Engineer: The target is a bacterial glutaredoxin.

Target sequence: MQRDLEKVLQSIDEDVKKHPVILYMKGTKLMPVCGFSSQVIAVLNSLGIDFETRNILDDEDLRAAIKVYSDWPTLPQLYVNAEFVGGCDIVIELFESGELEQIISKQSV

Starting binder: LNVHELTPEELARVAARVAPELVHELRDEGLTGEEFIRALAEDFLRMVRRNPPIMQRMIARYAAQQ

This is the structural model for those sequences.
Amino acid sequence: MQRDLEKVLQSIDEDVKKHPVILYMKGTKLMPVCGFSSQVIAVLNSLGIDFETRNILDDEDLRAAIKVYSDWPTLPQLYVNAEFVGGCDIVIELFESGELEQIISKQSV
Amino acid sequence: LNVHELTPEELARVAARVAPELVHELRDEGLTGEEFIRALAEDFLRMVRRNPPIMQRMIARYAAQQ
């Protein structure tokens, strides 16, 4: 399905604001397709974090738009409290330093 | 290490160590040869601009290992 970029960007903006933790990824939470996506899932599961996912492999318009929305060229992409946190490499860096848990624990009021 | 002073080939080598997910993404898009090198260098600089503190920290770790 092909959609207007502006409409897809608006949909992304609504999703990241609606869900405290959301991951754009290759595959699904139960069936990640990409090792980088599966690593981020493993990190979030290890912290016991409830999170939402979107599979960009099902939606080429979403795959293109999410890179515009974040100005970040790769998947996965993690968003916490409506802010882009990073892709796999940044998420791992933040997890190993303990910073990721602090970012996620800081819930928006 | 000042990534803005590097050639595209040098940037691509740094990117492959610091941001392997970018290499994977560009190969998924079917890029090869010079087009791949150019895109990798360009997108890596875009990553650095997007999050300078974290990216510089990762780049510094790479530089310390050289």
């Amino acid at each position: 399905m092909q959609r207007d970029l502006e409409k897809v960007l608006q949909s992304i903006d609504e999703d990241v604001k609606k869900h405290p933790v959301i991951l754009y990824m290759k595959g699904t939470k139960l069936m990640p397709v990409c090792g980088f996506s599966s690593q981020v899932i493993a990190v979030l599961n290890s912290l016991g974090i409830d999170f939402e996912t979107r599979n960009i492999l099902d939606d080429e318009d979403l795959r293109a738009a999410i890179k515009v929305y974040s100005d970040w060229p790769t998947l996965p992409q993690l968003y916490v409290n409506a802010e882009f946190v990073g892709g796999c490499d940044i998420v791992i860096e933040l997890f190993e330093s303990g910073e990721l848990e602090q970012i996620i624990s800081k819930q928006s009021v | 290490l000042n990534v803005h002073e590097l050639t595209p080939e040098e940037l691509a080598r740094v990117a492959a160590r610091v941001a392997p997910e970018l290499v994977h993404e560009l190969r998924d898009e079917g890029l090869t040869g010079e087009e791949f090198i150019r895109a990798l260098a360009e997108d890596f600089l875009r990553m650095v601009r997007r999050n300078p503190p974290i990216m510089q920290r990762m780049i510094a770790r790479y530089a310390a290992q050289q």

Analyst: All structures and binding effects here are computed predictions, not measurements.

Engineer: What do the binder changes P20E and R61E do in the first trial?

Analyst: The design is predicted to bind far more weakly, so the start remains the running best. Binder R61 forms a salt bridge with target E93, and glutamate turns that into a meeting of like charges. Position 20 loses most of its contact with target F36, and binder E21 loses its hydrogen bond to target T74. Repulsion and poorer packing probably both contribute.

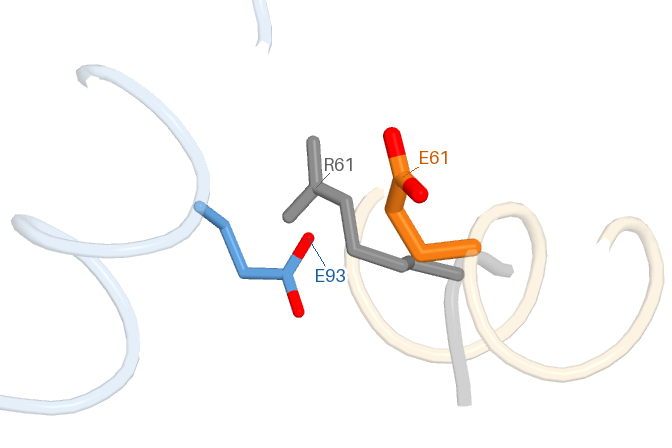
R61E beside target E93, with the old binder laid onto the new pose, the old side chain gray, the new one orange and the target blue. Each close-up shows one of several predicted models, with close polar atoms joined by dashes; only those that persist from model to model count as bonds in the text.

Engineer: What about H4F and E10R?

Analyst: Predicted binding is tighter, and both enter the running best. Neither loop position 4 nor position 10 in helix 1 keeps contact with the target, before or after, so the contacts don't explain the gain.

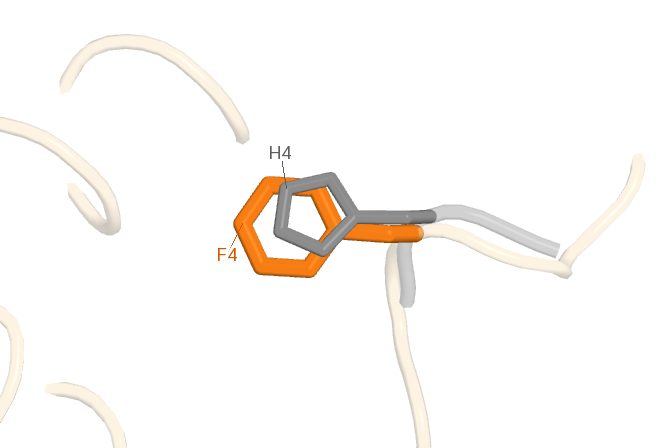
H4F, with no target residue near enough to draw.

Engineer: How do E25L and R61L fare?

Analyst: They are predicted to weaken binding greatly and are dropped. Binder E25, in helix 2, pairs with target K26, R63 and K67, while R61, in helix 4, pairs with target E93. Leucine cannot make these salt bridges, a likely reason that no reliable bound arrangement emerges.

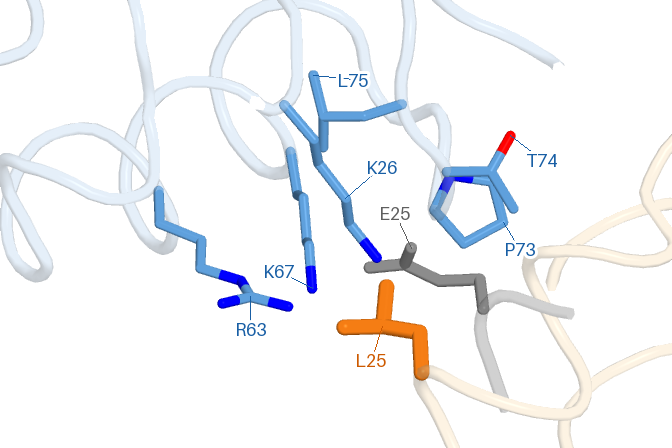
E25L with target K26, R63, K67 and T74.

Engineer: And M47A with N51A?

Analyst: This variant is expected to bind much more weakly, so the running best stands. Binder M47, in helix 3, rests against target W72 and P73, and the loop residue N51 against target I90. Alanines probably leave those hydrophobic surfaces poorly covered, though the variant's placement is uncertain.

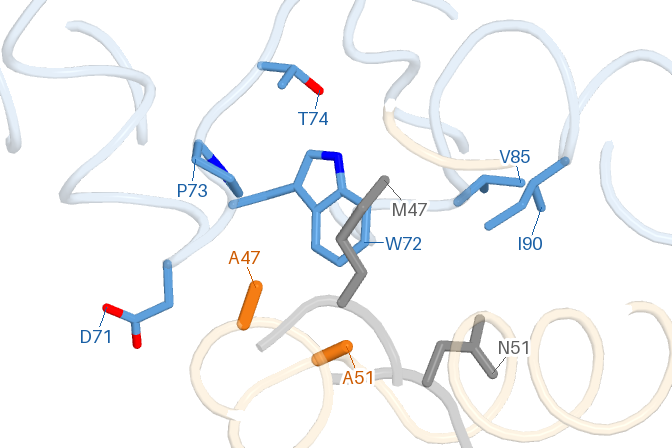
M47A and N51A with target W72, P73 and I90.

Engineer: What comes of T32E and A39L?

Analyst: Predicted binding is about the same, and neither is kept. Position 32, in a loop, and position 39, in helix 3, make no lasting target contact in either version, which may explain their tolerance.

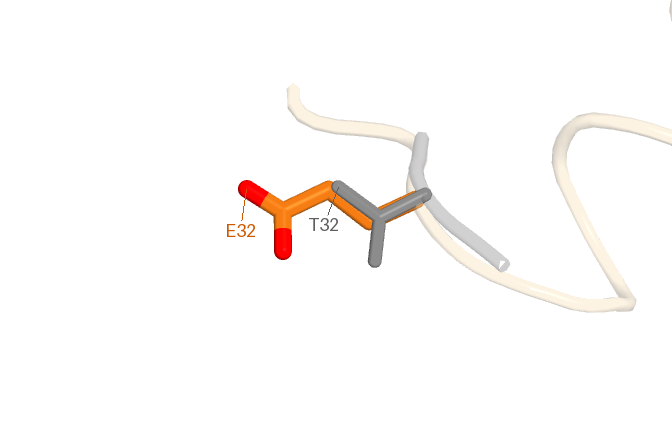
T32E, with no target residue in drawing range.

Engineer: What happens with E21L and R57K?

Analyst: Much weaker binding is predicted, and both are discarded. Binder E21 hydrogen-bonds to target T74 and the backbone of C88 and D89, which a leucine side chain cannot do. Lysine keeps the charge of R57 but may not reproduce its bridges to target E93 and E99. The new complex is too uncertain to show either effect.

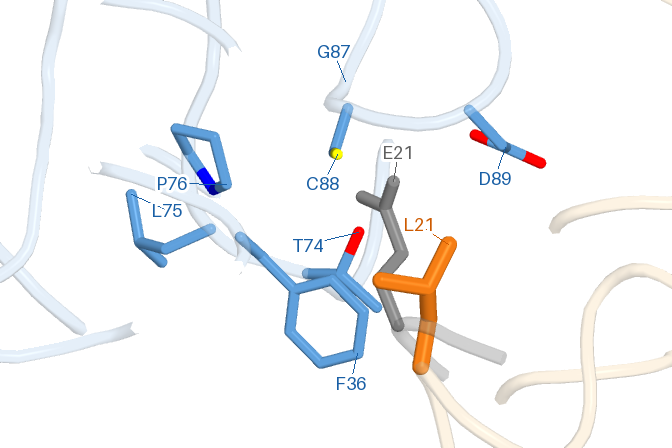
E21L among target F36, T74, C88 and D89.

Engineer: How about D43P and R61Y?

Analyst: The pair is predicted to bind far more weakly and is left behind. Binder D43 lies against target P73, and proline there could distort helix 3. Tyrosine at 61 also removes a charge that pairs with target E93. Both explanations are inferences, as the variant has no dependable pose.

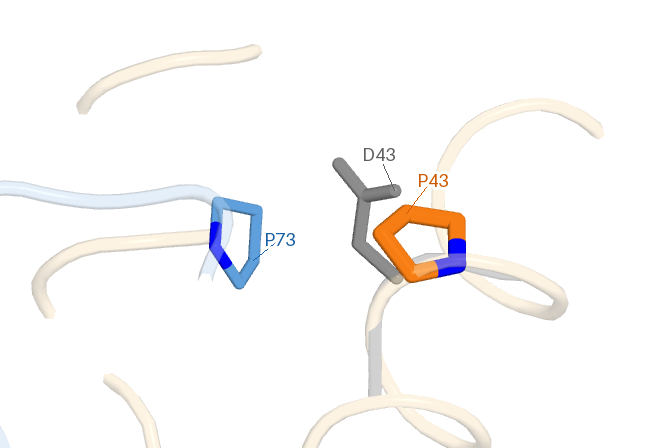
D43P next to target P73.

Engineer: What do R46N and R57Q give?

Analyst: Far weaker predicted binding, so both arginines stay. The shorter N46 loses the salt bridge to target D71. Q57 makes a hydrogen bond to target E93 where arginine bridges E93 and E99. These acidic sites seem to favor long, positive partners.

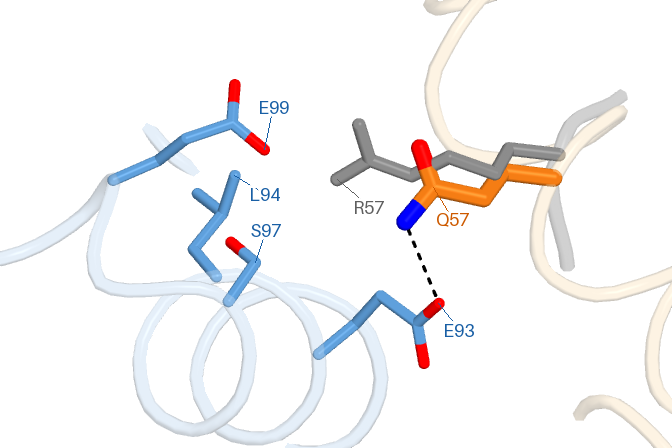
R57Q with target E93, L94, S97 and E99.

Engineer: And T7P with L31K?

Analyst: Modelled binding is essentially unchanged, and so the running best stays. Both are loop positions where neither the old nor the new residue steadily engages the target.

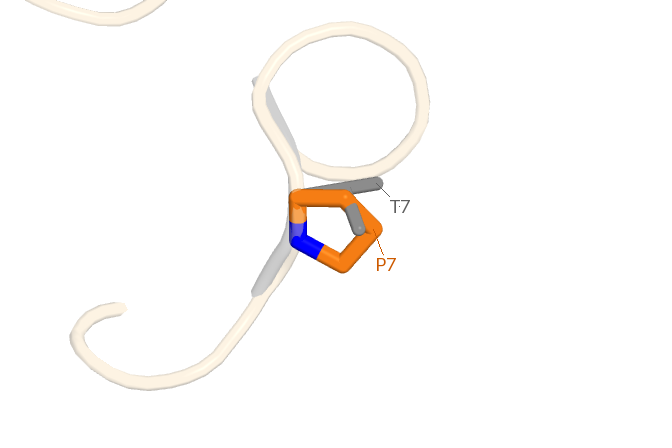
T7P, with no target residue close enough to show.

Engineer: Where do P20R and D28Y lead?

Analyst: The design is predicted to bind much more weakly, and neither carries forward. In helix 2, binder P20 touches target F36, and D28 pairs with target K26 and R63. Removing an acid and adding a base plausibly makes this helix a poorer match for that positive patch, but the variant cannot be placed reliably.

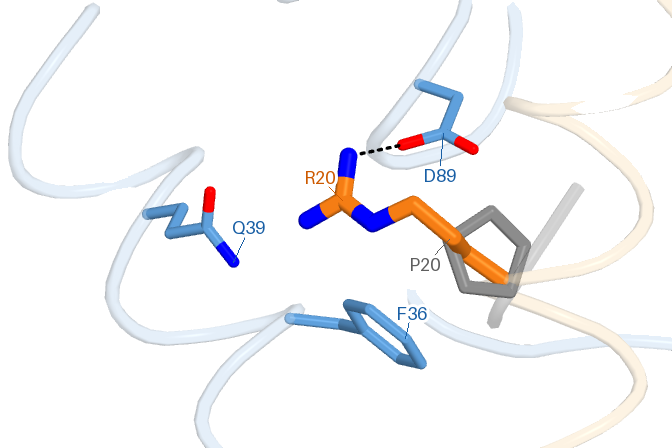
P20R with target F36, Q39 and D89.

Engineer: What about A19R and I54F?

Analyst: Binding is expected to be far weaker, so both are dropped. The loop residue R19 gains a salt bridge with target D89, which alanine only grazes. In helix 4, I54 sits against target I90 and L94, whereas F54 meets D89, I90 and E93. Meanwhile, binder P20 loses target F36, and E21 loses its contact with target G87 and its hydrogen bond to the C88 backbone. The larger residues may nudge helix 2 out of place.

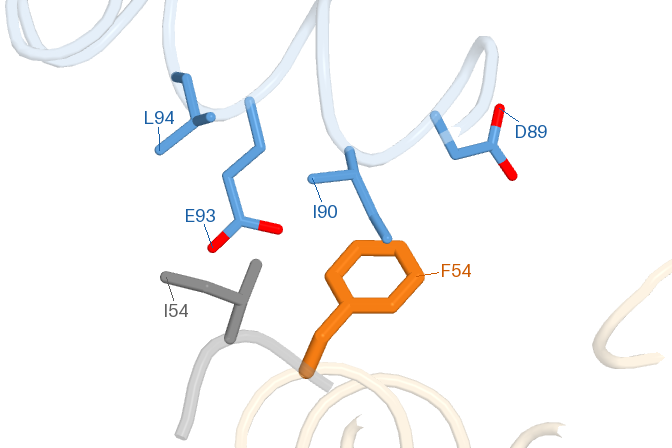
I54F with target D89, I90, E93 and L94.

Engineer: How does the trial of E29F and R50E go?

Analyst: It is predicted to bind much more weakly, leaving the running best in place. F29 gives up the salt bridge to target K67. In helix 3, E50 still touches target W72, but loses arginine's hydrogen bond to the target S70 backbone and brings negative charge near target D71. Either mismatch could be costly.

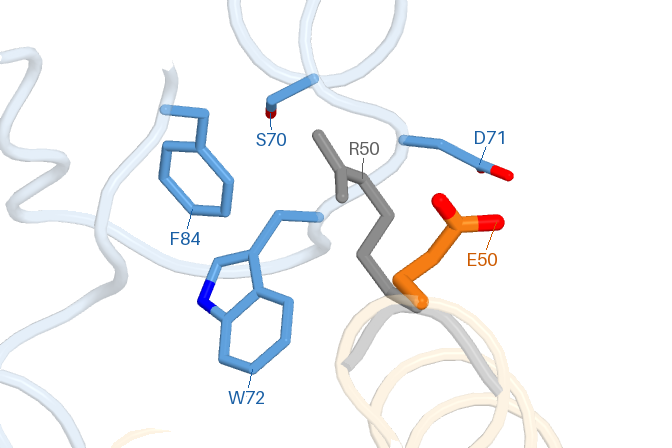
R50E with target S70, D71, W72 and F84.

Engineer: What about H24Y and M58F?

Analyst: This design is predicted to bind more tightly and becomes the running best. Y24, in helix 2, keeps the contact with target F36 and also reaches C34. F58, in helix 4, covers target D89, I90 and E93, as methionine does. The new rings may fit these surfaces better, although binder P20, E21 and M55 lose some packing, and neither change can be credited alone.

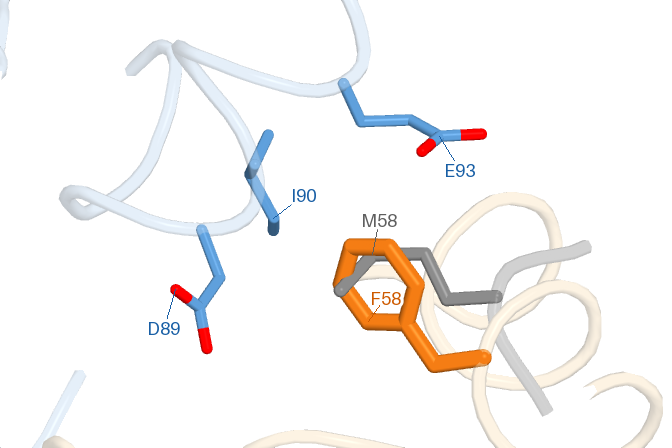
M58F against target D89, I90 and E93.

Engineer: And F4H with M47A?

Analyst: Predicted binding is far weaker, so F4 and M47 remain. A47 still touches target W72 but no longer reaches P73, while position 4 again makes no steady contact. Both trials containing M47A fare badly, suggesting that methionine's reach matters, but this one also undoes part of an earlier gain.

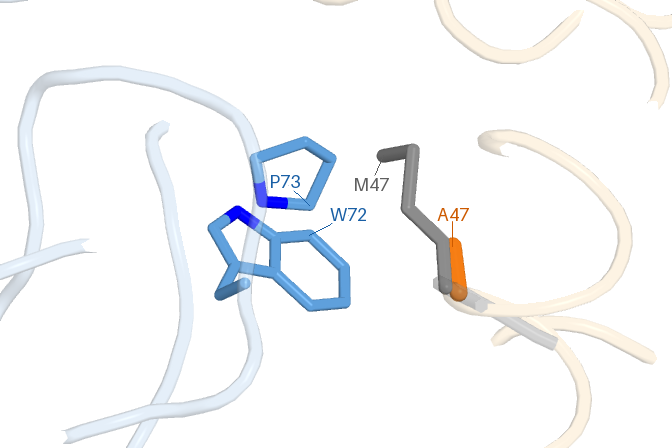
M47A beside target W72 and P73.

Engineer: What do D43Q and P53R do?

Analyst: Together they are predicted to tighten binding, and both join the running best. R53, in helix 4, makes a salt bridge to target E99 where proline has no stable contact. Q43 stays against target P73 and sheds a negative charge, which may suit a helix facing target D71. Binder R46 adds contacts with target D71 and the K67 backbone, and binder M55 meets target W72, though Y24 loses target C34.

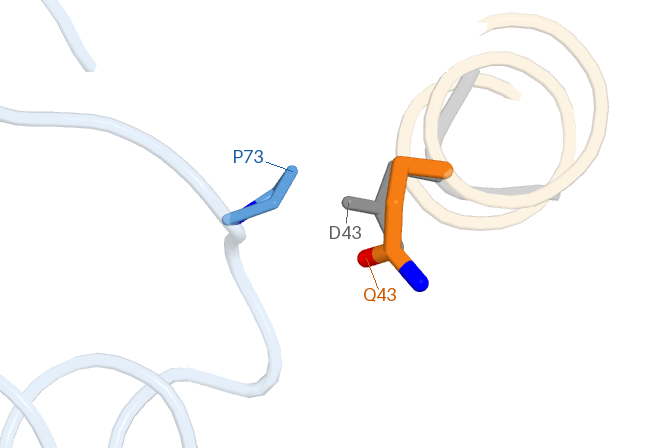
D43Q next to target P73.

Engineer: How do Q43D and I54R fare?

Analyst: The variant is predicted to bind more weakly, and neither is kept. Position 43 touches target P73 either way. R54 retains contact with target I90 and adds salt bridges to E93 and E99, so the contacts don't explain the loss. The restored acid or the loss of a compact hydrophobic residue could be responsible.

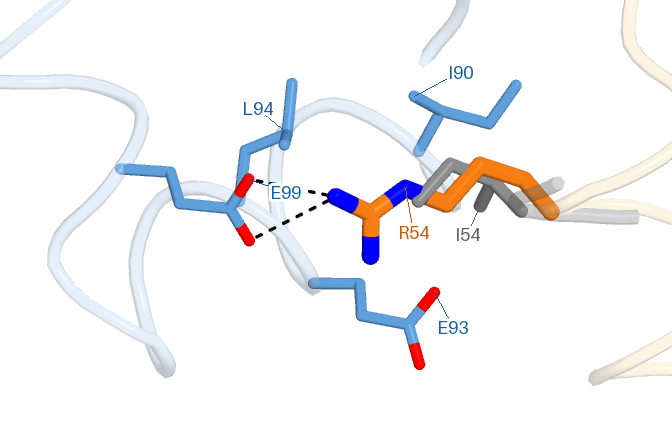
I54R with target I90, E93, L94 and E99.

Engineer: Which design is best overall?

Analyst: The one carrying H4F, E10R, H24Y, D43Q, P53R and M58F. It is predicted to bind far more tightly than the start, with a confidently modelled interface.

Final binder: LNVFELTPERLARVAARVAPELVYELRDEGLTGEEFIRALAEQFLRMVRRNPRIMQRFIARYAAQQ

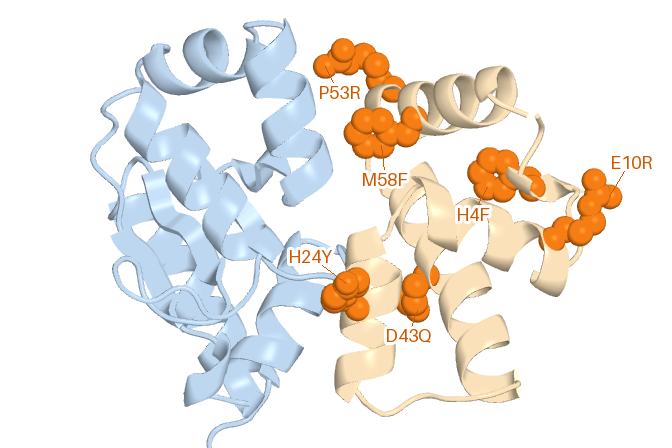
The whole final complex, with the target pale blue, the binder pale orange and side chains that differ from the start as orange spheres.

Engineer: What does this target want from a binder?

Analyst: The predictions favor matched charges around a hydrophobic center. On helix 2, that means acids at 25, 28 and 29 facing target K26, R63 and K67, glutamate at 21 to hydrogen-bond with the target backbone at C88 and D89, and an aromatic residue at 24 against target F36.

On helices 3 and 4, they favor arginines: 46 and 50 around target S70 and D71, and 53, 57 and 61 facing target E93 and E99. In the center, binder M47 covers target W72 and P73, neutral Q43 adjoins P73, and hydrophobic I54 and F58 cover target I90.

The predictions argue against removing or reversing the paired charges, shortening M47, putting proline in helix 3 or enlarging I54, and an added salt bridge does not guarantee a gain. Because every change comes with a partner, each single-position preference remains an inference.